Client: The target is a DUF2087 domain-containing protein from Arthrobacter terrae: MLTGIPRNAADRDEVLAHLVIRLFGTEDVLSEPEVNRLLSTVTADVPTLRRALVDFAFLRRDRDGSLYWRTA

The starting nanobody, numbered sequentially along the chain, is: EVQLVESGGGLVQPGGSLRLSCAASGSTSSINLKAWYRQAPGKGRELVAGIIRSGFTRYADSVKGRFTISRDNAKNTLYLQMNSLRPEDTAVYYCAFDDPRVPGSGGIGYWGQGTLVTVSS

Co-folded model of the target and the binder:
């Protein structure tokens, strides 16, 4: 269970990259509830992890979160 | 630079069918997500269907089983086949292609002008 996102950029990116590969397939196009369900397996703070994955370009989404997909 | 032009909208009776097309210009081979959105009068824009480069698709619950998104990569064209149309499907339909230069939280960057679909009882 992840308790926090590393503050160091290299460590942060390494953690987020491993999580995105472990939790999301390159063939996934998901709703926000489906993303939340997957993230809940690794963190108690789903909104923070979800925001980080998008902010640091591991996931992409539409504006209202109706659709998530992996960055190429 | 990508430009998108929708066509195929019109007036149709409930239960009818329409096929929307989205002709894209410019290089779109690097674009992963391509999608259709719609906006009914007085409402926000909502997802209808999306397709990613690998061919996997996702549909809004309200259109599952009735609408099919597809593409023709050789023609640089995205399609939406709409069957069993209902009055609540009345909306302007927009083609949208993900612009990877837009930050992920900023939403989809390429949009067409929209094509009006009216389903009248």

Consultant: All structures and outcomes here are computed predictions about the interface, not measurements.

Client: What happens to binding if we go with D98P+I108L?

Consultant: Predicted binding gets much weaker. In the binder's CDR3, Asp98 forms a salt bridge with target Arg60 and a hydrogen bond to target Trp69, while Ile108 rests against target Asp62 and Trp69. Proline cannot supply those polar bonds, a plausible cause, though the variant has no reliable pose to inspect.

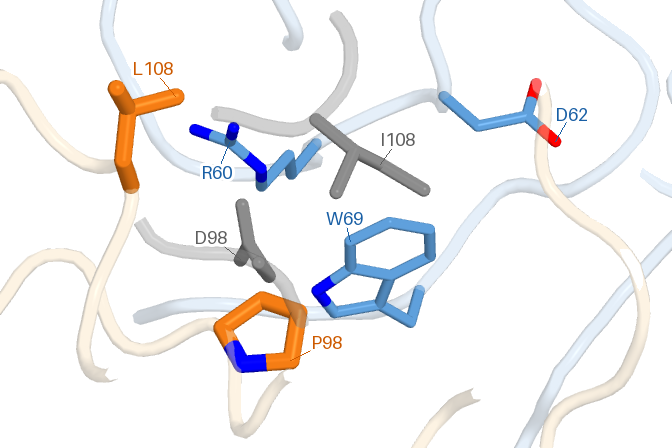
D98P+I108L near target Arg60, Asp62 and Trp69, with old side chains gray, new ones orange and target residues blue. Throughout, dashed lines are the polar contacts of just the one model drawn; the description keeps to bonds found in a majority of the models.

Client: Does F56L+R58G gain or lose affinity?

Consultant: It loses a lot of predicted affinity, and its placement is uncertain. In CDR2, Phe56 touches target Glu27, while Arg58 lies along target Val29, Leu30 and Leu67 and pairs with Glu34. Glycine gives up both that packing and the charge, which may explain the loss.

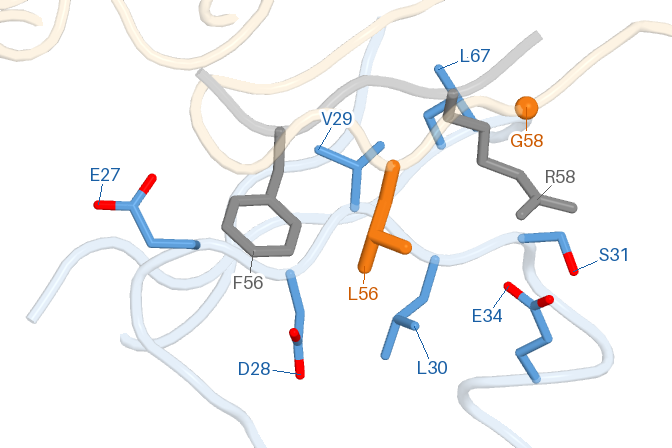
F56L+R58G near target Glu27, Val29, Leu30, Glu34 and Leu67.

Client: Should I prioritize L33W+P100W?

Consultant: No, predicted binding falls sharply, with no dependable pose. Leu33 in CDR1 nestles against target Leu67 and Trp69, and Pro100 in CDR3 grazes target Arg60. Either tryptophan could be too bulky.

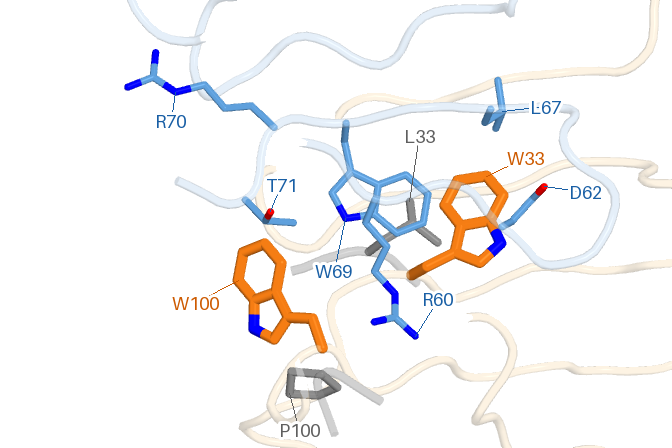
L33W+P100W near target Arg60, Leu67 and Trp69.

Client: Describe the binding consequence of G104N+S105R.

Consultant: None, approximately, in the prediction. Both CDR3 positions start with marginal contact. The new Asn104 hydrogen-bonds to target Val54, Arg60 and Arg61, and Arg105 pairs with target Asp55. But Arg105 also approaches the like-charged target Arg51, and binder Asn32 slips off target Trp69, so gains and costs may cancel.

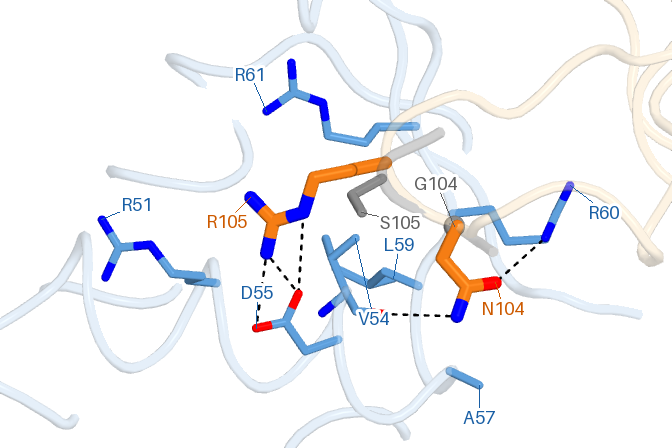
G104N+S105R near target Arg51, Val54, Asp55, Arg60 and Arg61.

Client: With F56G+G107E, does the binder hold on any differently?

Consultant: Yes, it is predicted to hold on far better, and this becomes the baseline. Gly56 gives up the ring's packing on target Glu27, and Glu107 in CDR3 only skims target Arg60 and Arg63. Elsewhere, binder Ile52 reaches target Trp69, and binder Ser54 and Gly106 bond to the backbones of target Thr26 and Arg63, respectively, although binder Asn32 and Asp98 each lose a contact with Trp69. The loops may settle better, and an acid suits nearby arginines, but neither swap can be credited alone.

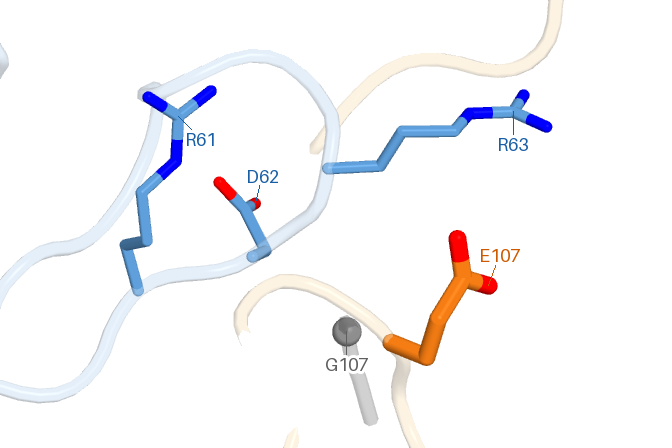
G107E near target Arg61, Asp62 and Arg63.

Client: What happens with G106A+I108Y?

Consultant: Predicted binding gets weaker. The backbone bond from binder position 106 moves from target Arg63 to Arg61, and Tyr108 meets target Asp62 as isoleucine does. Binder Ser105 gains a bond to Arg61, but framework Tyr37 loses packing on Asp62, and binder Asp98 on target Trp69. The added bulk may displace CDR3.

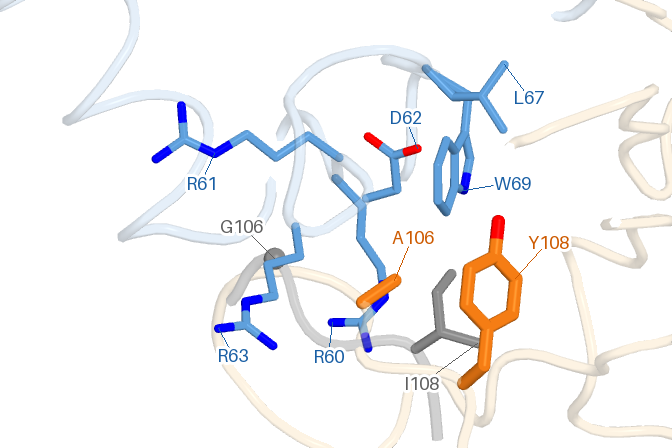
G106A+I108Y near target Arg61, Asp62, Arg63 and Trp69.

Client: Tell me whether I52T+T57M gains or loses affinity.

Consultant: It loses heavily in the model. Ile52 in CDR2 spans target Glu27, Val29 and Trp69, whereas the smaller, more polar threonine keeps only Val29. Binder position 57 hardly reaches Val29 either way. Lost packing is the likely cost, despite new hydrogen bonds from binder Asn32 and Asp98.

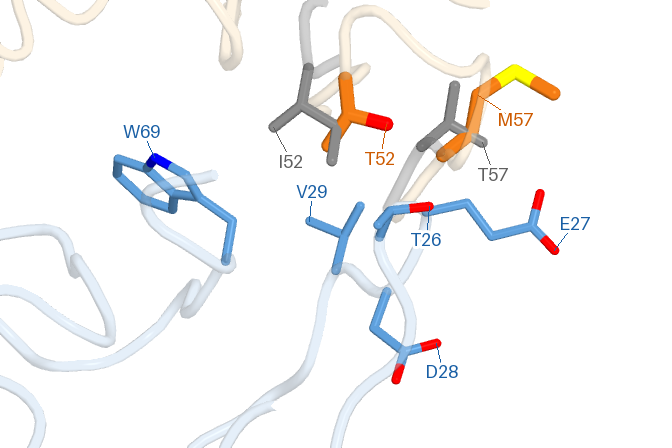
I52T+T57M near target Glu27, Val29 and Trp69.

Client: Is D98G+G106L one to prioritize?

Consultant: No, expected binding drops steeply, and no convincing pose emerges. Gly98 cannot make the salt bridge to target Arg60, and Leu106 adds bulk where the binder's backbone bonds to target Arg63. Either could be responsible.

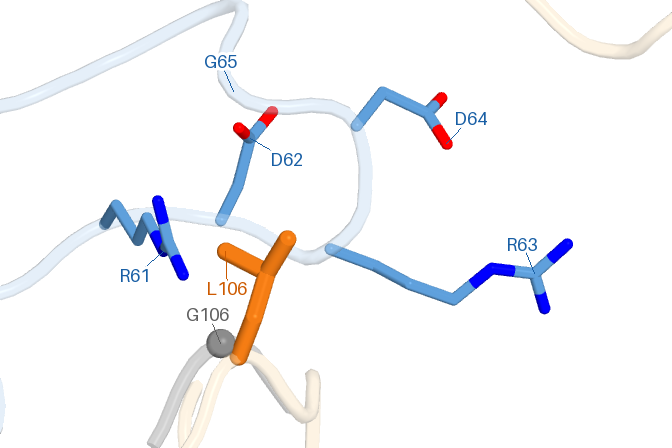
G106L near target Arg61, Asp62 and Arg63.

Client: What does I52L+G56H do to binding?

Consultant: Decline, and a large predicted one. Binder Leu52 keeps isoleucine's three partners, and His56 adds packing and a hydrogen bond to target Glu27. However, binder Ser54 loses its bond to target Thr26. That bond is also absent with Phe56, so a ring here may hold CDR2 out of position, though leucine's different shape could matter too.

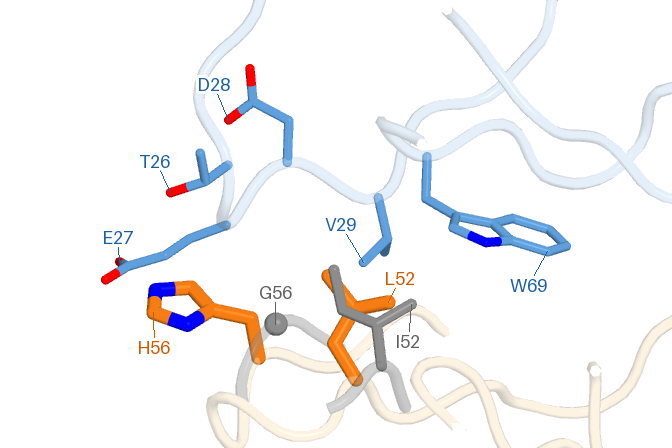
I52L+G56H near target Thr26, Glu27, Val29 and Trp69.

Client: Does D98T change the binder's hold?

Consultant: Yes, it loses much of its predicted hold. Binder Thr98 makes no lasting contact, giving up the salt bridge to target Arg60 and the packing on Arg60 and Trp69. Binder Asn32 regains Trp69, but Tyr37 loses packing on target Asp62. This lone swap shows that Asp98 matters in the model, probably through both charge and fit.

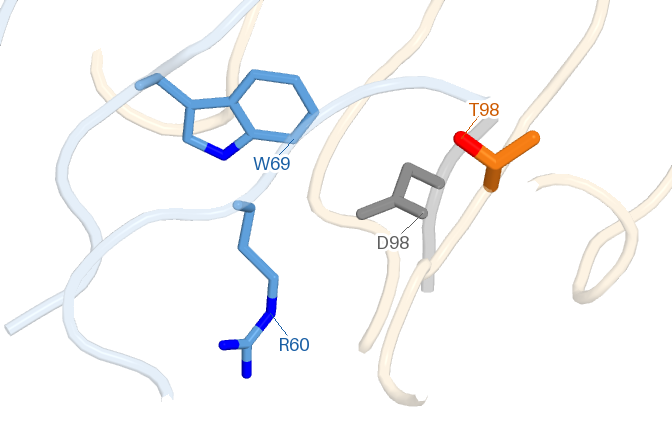
D98T near target Arg60 and Trp69.

Client: And if we go with I52H+T57L?

Consultant: Predicted binding gets much weaker. Binder His52 retains target Val29 and Trp69 but loses Glu27, while Leu57 stays peripheral. Binder Arg58 also loses target Ser31, and new contacts from Asp98 and Ile108 to Trp69 do not compensate. Position 52 may need isoleucine's particular shape, though every replacement comes with a second swap.

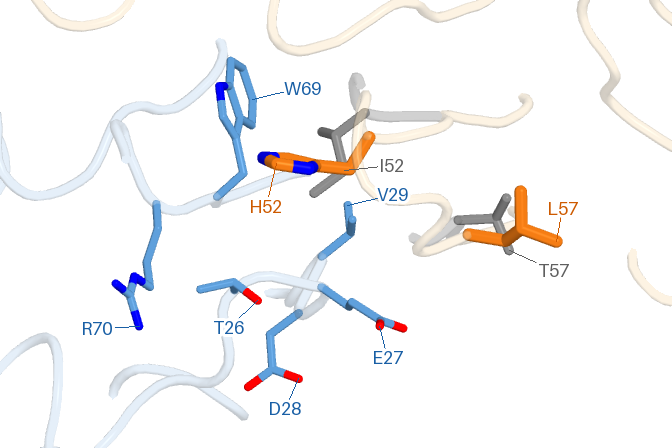
I52H+T57L near target Glu27, Val29 and Trp69.

Client: Does P100E gain or lose affinity?

Consultant: It gains predicted affinity and becomes the baseline. Binder Glu100, like the proline, only brushes target Arg60, so the contacts don't explain it. Longer-range attraction to that arginine or a freer CDR3 backbone might contribute.

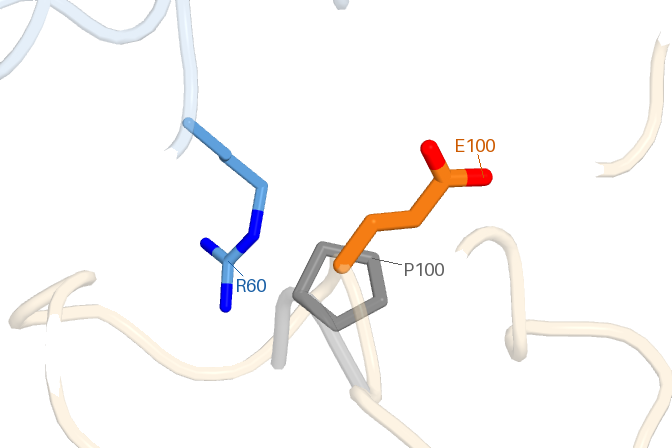
P100E near target Arg60.

Client: Should I prioritize T57G+S105D?

Consultant: There's no particular reason to; predicted binding is about the same. Binder position 57 remains marginal. Binder Asp105 trades serine's packing on target Arg60 for Val54 and a salt bridge with Arg61, but sits near the like-charged target Asp55. This patch of mixed charges seems to offer neither aspartate nor arginine a clear advantage.

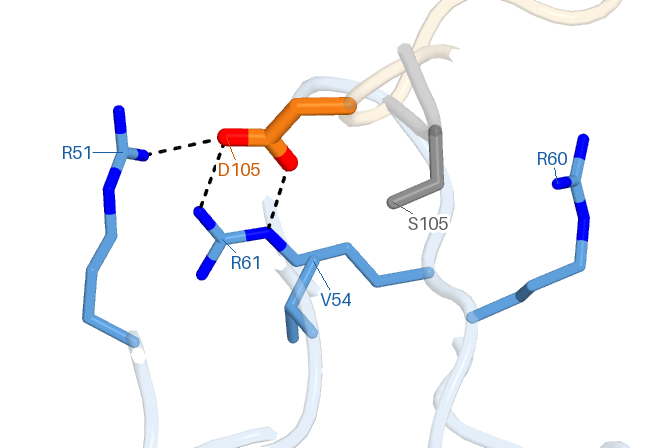
S105D near target Arg51, Val54, Arg60 and Arg61.

Client: Give me a verdict on D98E.

Consultant: Decline, as predicted binding goes. Binder Glu98 keeps the salt bridge to target Arg60 and the packing on Trp69, but neighboring Asp99 loses its backbone bond to Arg60. The extra carbon probably shifts the loop, suggesting that length matters as well as charge.

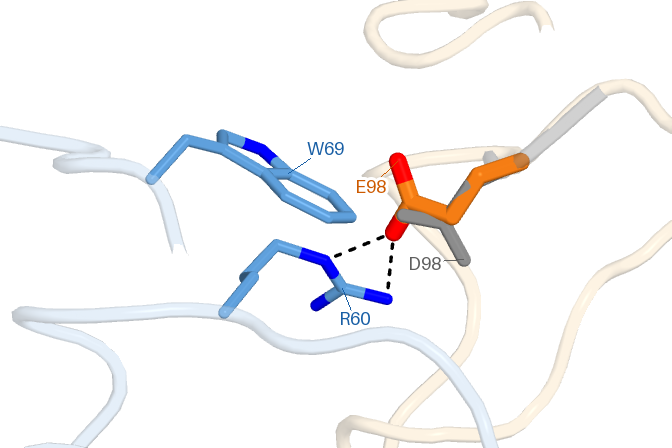
D98E near target Arg60 and Trp69.

Client: If we swap in G104N+I108L, does the hold differ?

Consultant: Yes, the modelled hold is better, making this the baseline. Where glycine has no stable contact, binder Asn104 lies against target Val54 and Arg60 and bonds to Arg61's backbone. Binder Leu108 turns a glancing touch on target Asp62 into packing. Binder Glu100 now engages target Arg60 and Trp69, and Asn32 meets target Ala72, though Gly106 loses a backbone bond to Arg61. Both swaps appear in earlier pairs that bring no gain, so context seems to matter.

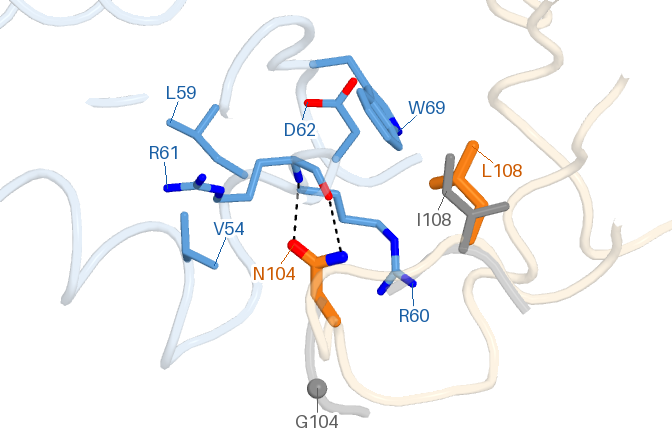
G104N+I108L near target Val54, Arg60, Arg61 and Asp62.

Client: What happens to binding with L33T+G50D?

Consultant: It is predicted to get far weaker, with no trustworthy pose. Binder Thr33 shrinks the hydrophobic side chain covering target Leu67 and Trp69, while Asp50 puts a charge where a CDR2 glycine just reaches Leu67. Both seem ill suited to that nonpolar surface.

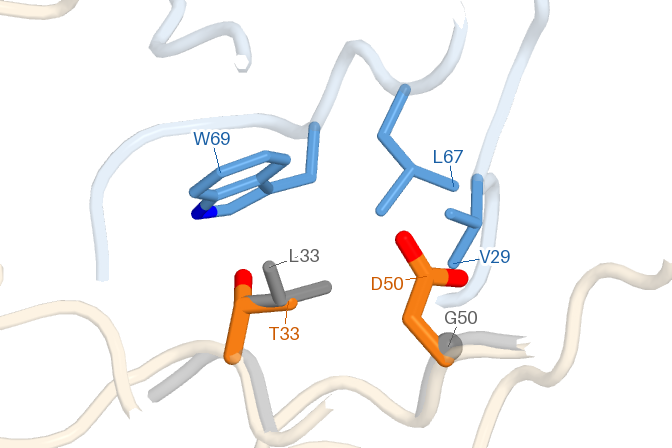
L33T+G50D laid onto the baseline's pose, near target Val29, Leu67 and Trp69.

Client: Which design comes out best overall?

Consultant: The one carrying F56G+P100E+G104N+G107E+I108L, with a confidently modelled interface and far better predicted binding than the start: EVQLVESGGGLVQPGGSLRLSCAASGSTSSINLKAWYRQAPGKGRELVAGIIRSGGTRYADSVKGRFTISRDNAKNTLYLQMNSLRPEDTAVYYCAFDDERVPNSGELGYWGQGTLVTVSS

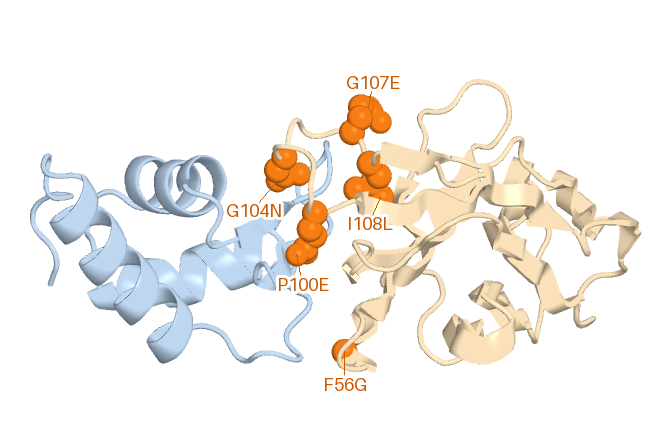
The whole final complex, with the target pale blue, the binder pale orange and side chains that differ from the start as orange spheres.

Client: So what does this target want from a binder?

Consultant: The predictions favor fitted hydrophobic side chains over target Val29, Leu67 and Trp69, supplied by binder Leu33, Ile52 and framework Leu47. Beside them, binder Arg58 packs and pairs with target Glu34, while Tyr37 and Leu108 meet target Asp62.

They also favor an acidic CDR3 along the target's strand and loop from Arg60 to Arg63. The clearest case is the short Asp98 against Arg60, followed by Glu100, which ends up touching Arg60 and bonding to Trp69. Binder Glu107, pairing with Arg63, and Asn104, bonding to Arg61's backbone, have support only from combined swaps.

They favor keeping glycine at binder positions 50, 56 and 106, and avoiding replacements for Leu33, Ile52 or Arg58, although that evidence also comes from pairs. Above all, avoid neutralizing or lengthening Asp98, and be wary of new contacts that cost existing backbone hydrogen bonds.